# Fitting a minibinder to the helix, strand edge and tail of LP43_1881

This site on the gammaproteobacterial UPF0102 protein LP43_1881 posed a mixed chemical problem. A binder had to cover a hydrophobic patch between a helix and a strand while accommodating acidic side chains, exposed backbone and a terminal tyrosine. All structures and outcomes here came from computation, with none checked by experiment.

Target sequence: MFAKEKGQQIEKQVAKHLQKQGMRLITRNYHCRGGEIDLIMQDRETLVFIEVRYRQSARFGSALESVNKTKQSRIIHTAEHYLQQSRDGYQACRFDVVAVSPAKTGYQFDWVKNAFQSAY

Starting binder, 63 residues: MEENLSEEDRRKFQRGLAILRIRFGFPRALTPEALRELYKRDPDRYFDYVKELRKFLREFFGQ

Co-folded model of the target and the binder:
Amino acid sequence: MFAKEKGQQIEKQVAKHLQKQGMRLITRNYHCRGGEIDLIMQDRETLVFIEVRYRQSARFGSALESVNKTKQSRIIHTAEHYLQQSRDGYQACRFDVVAVSPAKTGYQFDWVKNAFQSAY
Amino acid sequence: MEENLSEEDRRKFQRGLAILRIRFGFPRALTPEALRELYKRDPDRYFDYVKELRKFLREFFGQ
């Protein structure tokens, strides 16, 4: 309960941060059988699927290193399901990872655009 | 042939292309140059992609 509630708070903070960067929130916590995506947002014409990772310290490695290949595959699978259910078409899609760690005040974000894609 | 698709059909077309691109690891439509590079670096992916793209186009436009 505590960890799930904190994770949702962190996701909201990431969404706010990315909205300040000009992105638009489409949905949070999208899930299907076999996977979940923390945030789905739009960056102009690009649909962006976002994995949010919390770290106790920024020195626990890069945001990309914290999302293993199995998790990447589940996120990609879930993105396909989202598109199949969507009524909209998109010219471009990408997968981002945002690592979140404590800062002196609030949080600091390590945002990796185009963090991964299907290995095929 | 961009053609006389309704707006709903245009969205459906773009949605199908987006799914194929995600499946094959492309963030957006490939330029002719990018497609040539794919053939050189990963010909199995190239041929599988072209095969699936042709199948999608046949199904969407009624063979």

Every substitution was in the binder, and residues numbered above 63 belong to the target. The starting design was the initial running best.

## The acidic residues and the tail

R to D at position 11 replaced a helix 1 arginine that hydrogen-bonded to the target's R87 backbone and lay against D88. After this substitution, the binder was predicted to bind far more loosely. No reliable bound arrangement emerged, possibly because aspartate repelled D88.

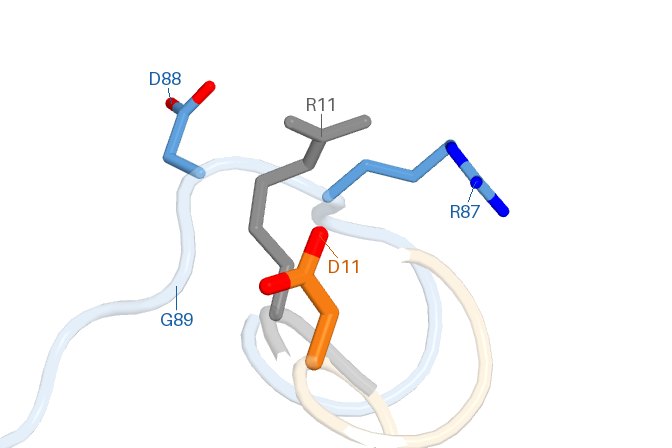
R to D at position 11 near target R87, D88 and G89, with the old side chain gray, the new one orange and target residues blue. Dashes in these pictures mark polar contacts in a single prediction; the discussion ignores those that don't recur across predictions.

R to A at position 23 changed a helix 1 residue that formed a salt bridge with target E80 and, through its backbone, a hydrogen bond to S118. The modelled effect, relative to the running best, was a large loss of binding. The binder's placement became uncertain, suggesting that the charge pair anchored it.

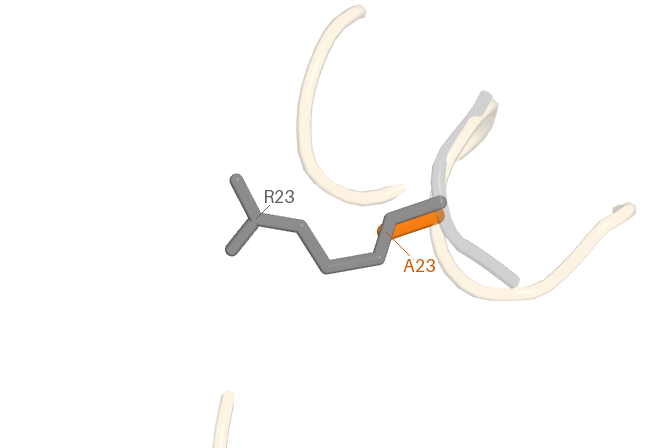
R to A at position 23, with the old binder laid onto the new pose.

R to K at position 45 altered a helix 3 residue that hydrogen-bonded to the target's A119 backbone and rested on Y120. The prediction put this design on par with the running best, and it was not kept. Lysine still touched Y120, but the A119 bond disappeared, as did binder R11's contact with D88. A long, positive side chain apparently sufficed.

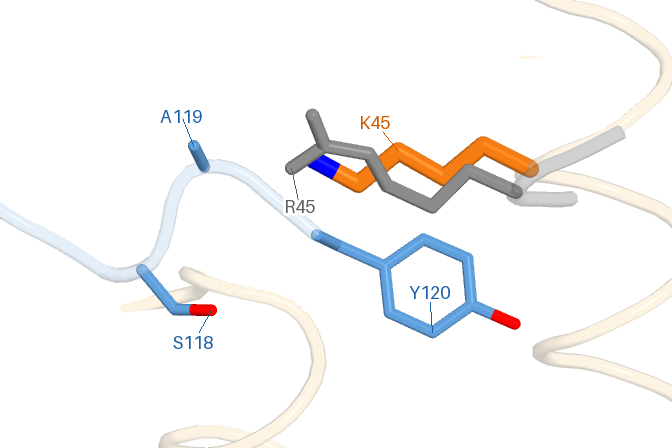
R to K at position 45 beside target S118, A119 and Y120.

R to N at position 45 replaced that same partner of A119 and Y120. Computed binding strength was much lower than for the running best. There was no trustworthy pose to inspect, but asparagine may have lacked the necessary reach and charge.

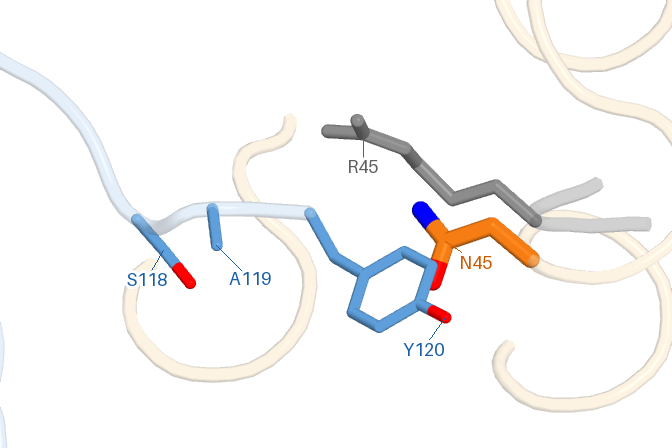
R to N at position 45 beside target S118, A119 and Y120.

## The strand edge

P to R at position 27 came with D to K at position 48. The loop proline made a backbone-to-backbone hydrogen bond with target C93, while the helix 3 aspartate touched and hydrogen-bonded to Y120. The pair was expected to grip about as firmly as the running best, and was set aside. Arginine kept the C93 bond and reached N114, lysine touched Y120 without the hydrogen bond, and binder R11 lost contact with D88. Gains and losses may have cancelled.

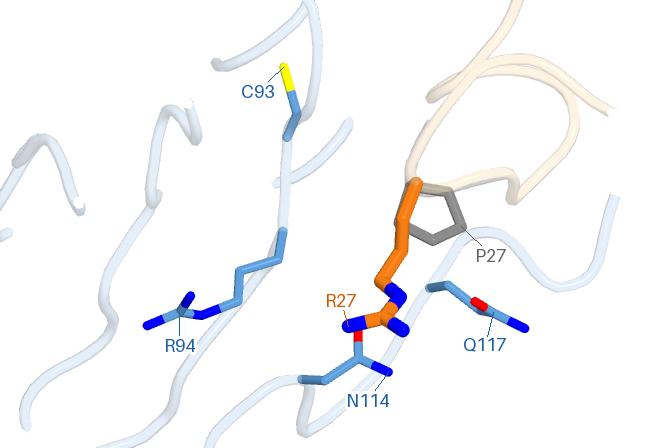
P to R at position 27 near target C93, R94, N114 and Q117.

P to Q at position 27 changed only the proline that bonded to C93. Afterwards, the binder was predicted to bind far tighter, making it the running best. Glutamine preserved the backbone bond, settled against target R94 and N114, and hydrogen-bonded to N114. A flexible, neutral amide plausibly suited this polar surface beside a positive charge.

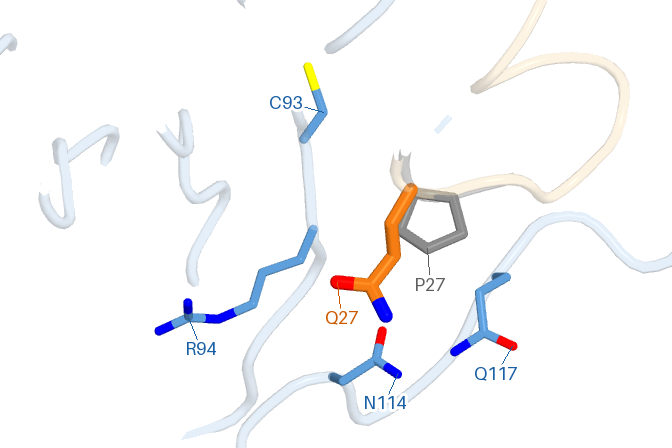
P to Q at position 27 near target C93, R94, N114 and Q117.

Q to W at position 27 and R to W at position 28 replaced that glutamine, with its C93, R94 and N114 contacts, and a loop arginine lying on target A92. Together they sharply reduced modelled binding relative to the running best. The complex was poorly defined. Adjacent indoles may have crowded the strand, though neither was tested alone.

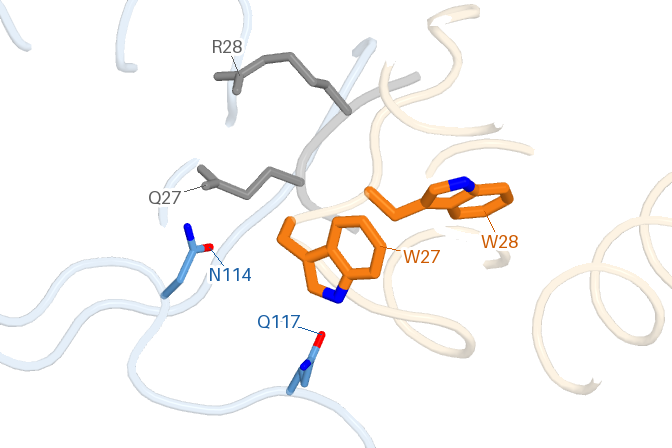
Q to W at position 27 and R to W at position 28 near target N114 and Q117, with the old binder laid onto the new pose.

## The target helix and its surroundings

I to R at position 19 changed a helix 1 residue nestled against target L83 and Q84. This design fell far below the running best in predicted binding. It could not be placed with confidence, perhaps because covering leucine with a charged group was costly.

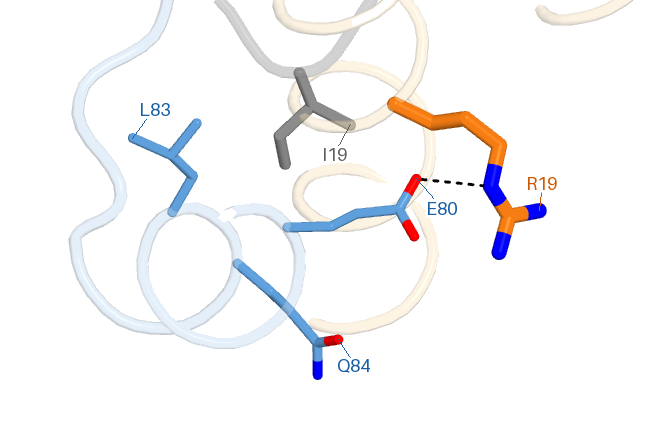
I to R at position 19 near target E80, L83 and Q84.

R to H at position 11 accompanied R to V at position 15, both in helix 1. The first arginine engaged the target's R87 backbone and D88, and the second touched L83. Computed affinity was lower than for the running best. Histidine kept the backbone bond but leaned on R87 instead of D88, while valine still touched L83. Losing positive charge near D88 may have hurt, through either substitution.

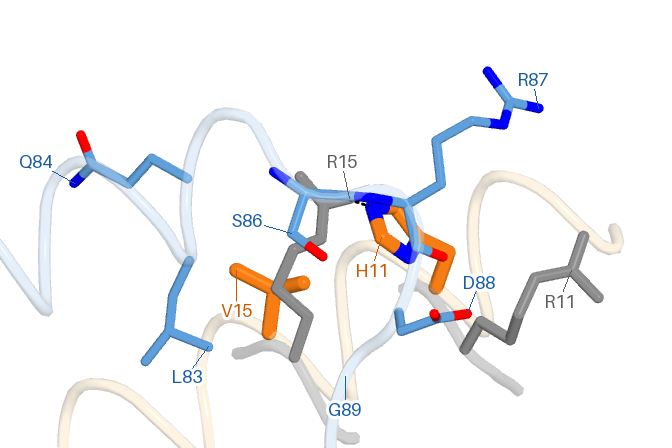
R to H at position 11 and R to V at position 15 near target L83, R87 and D88.

R to N at position 23 replaced the arginine that lay against and salt-bridged target E80 while its backbone bonded to S118. This yielded a binder expected to grip much less firmly than the running best. As with alanine, no dependable pose appeared, suggesting that polarity could not replace arginine's length and charge.

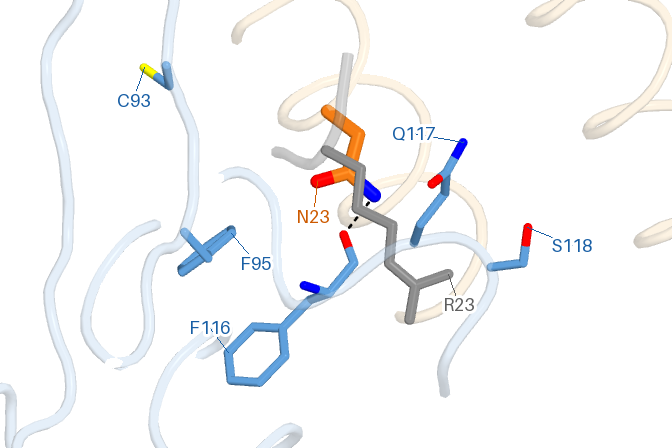
R to N at position 23 near target C93, F95 and S118, with the old binder laid onto the new pose.

## The target's central loop and tail

A to I at position 18 was paired with R to Q at position 45. The helix 1 alanine touched target L83, and the arginine engaged A119 and Y120. With both changed, predicted binding was looser than for the running best. Isoleucine added Y90, A92 and C93, whereas glutamine retained only Y120. Binder R11 gained G89 and R15 gained R87, but I22 lost L83 and Q27 lost R94. The missing charge at 45 or crowding at 18 might have outweighed the new contacts.

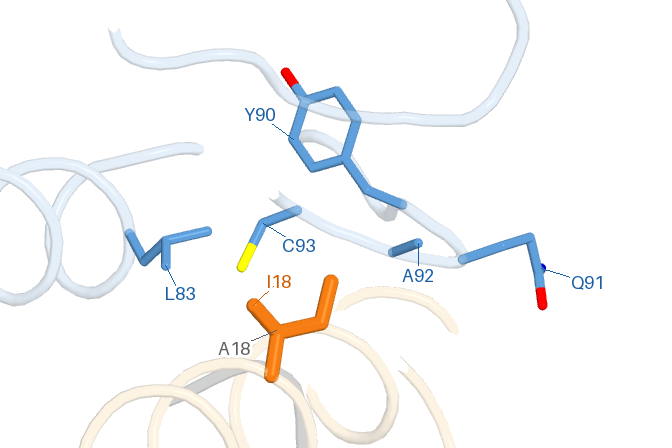
A to I at position 18 among target L83, Y90, A92 and C93.

G to Q at position 25 and R to Y at position 45 replaced a loop glycine that grazed target Q117 and S118, plus the arginine on A119 and Y120. The modelled effect was a steep drop in binding from the running best. The pose was too uncertain to explain it, though lost loop flexibility or lost charge could have contributed.

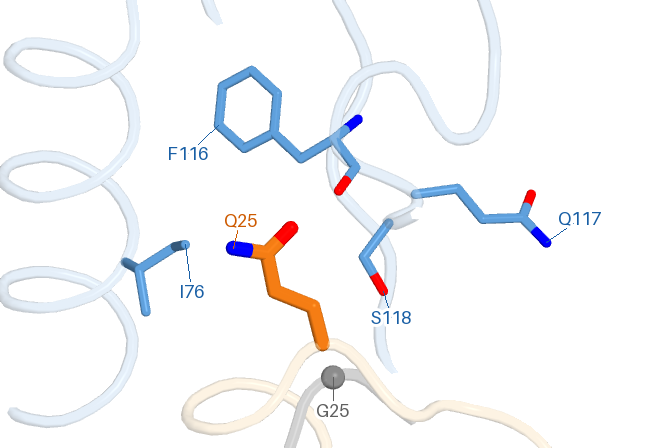
G to Q at position 25 near target I76, F116, Q117 and S118.

R to K at position 11 exchanged the arginine on the target's R87 backbone and D88. The prediction was tighter binding, so this became the running best. Lysine gave up the backbone bond, touched D88 and G89, and formed a salt bridge with D88. Binder R15 picked up the R87 backbone, while I22 lost L83. Better charge pairing probably helped.

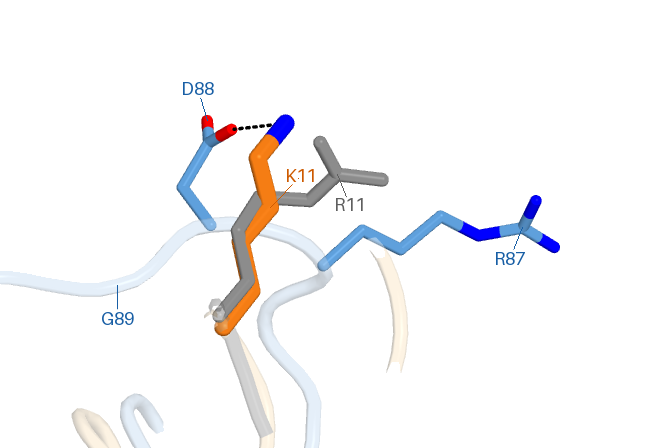
R to K at position 11 near target R87, D88 and G89.

R to L at position 45 again replaced the partner of target A119 and Y120. Computed binding strength was below that of the running best. Leucine touched only Y120, and binder D48 lost its hydrogen bond to that tyrosine. Hydrophobic contact alone seemed insufficient here.

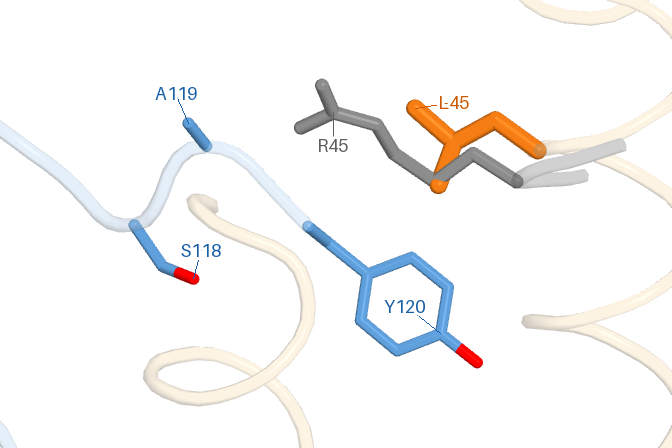
R to L at position 45 beside target S118, A119 and Y120.

R to A at position 21 came with D to K at position 44. The helix 1 arginine hydrogen-bonded to the target's Q91 backbone, and the helix 3 aspartate only brushed Y120. The resulting binder was expected to grip more firmly and became the running best. Alanine made no lasting contact and lysine remained peripheral, while binder I19 gained E80 and Q27 stopped resting on N114. These contacts did not explain the gain or show which substitution caused it.

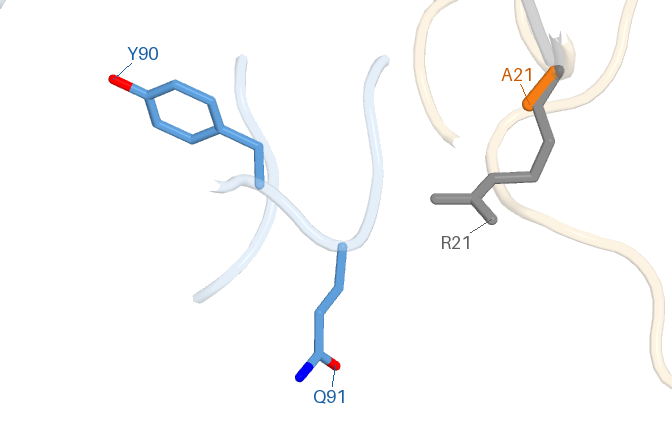
R to A at position 21 near target Y90 and Q91.

K to V at position 44 replaced the lysine skimming target Y120. Afterwards, the binder was predicted to bind about as before, so lysine stayed. Valine also hardly reached Y120, suggesting that positive charge mattered little here.

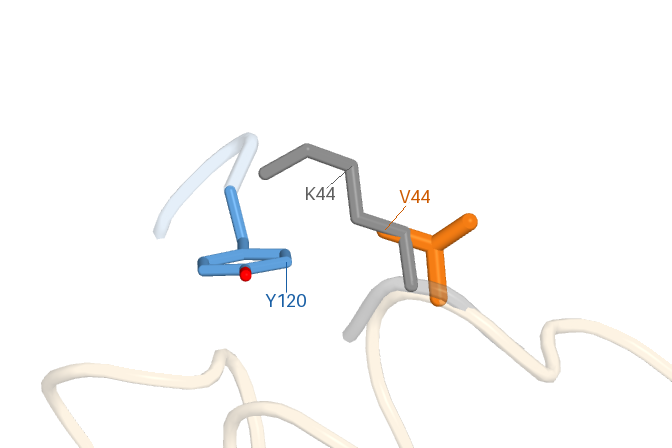
K to V at position 44 near target Y120.

## The whole interface

The best design carried R to K at position 11, R to A at position 21, P to Q at position 27 and D to K at position 44. Its interface was confidently modelled, and its predicted binding was far better than the start's.

Final sequence: MEENLSEEDRKKFQRGLAILAIRFGFQRALTPEALRELYKRDPKRYFDYVKELRKFLREFFGQ

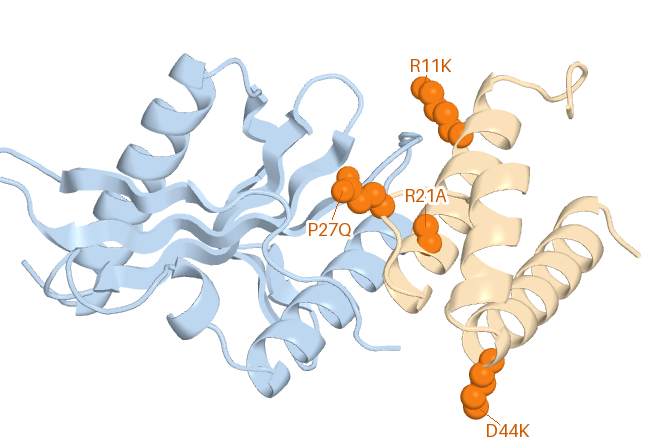
The final complex, with the target pale blue, the binder pale orange and side chains differing from the start as orange spheres.

The predictions favored a hydrophobic center, with binder I19 on target L83 and I22 on A79, C93 and F95, flanked by salt bridges from K11 to target D88 and R23 to target E80. Binder R15 held the target backbone from S86 to D88. At position 27 they favored glutamine, which kept its C93 and R94 contacts in the final model, though not those with N114. Target Y120 was surrounded by binder F24, D48 and position 45, where a long, positive side chain fared best. Position 44 was tolerant, and arginine at 21 appeared dispensable.

The predictions disfavored an acid at 11, arginine at 19, short neutral residues at 23, uncharged replacements at 45 and paired tryptophans at 27 and 28.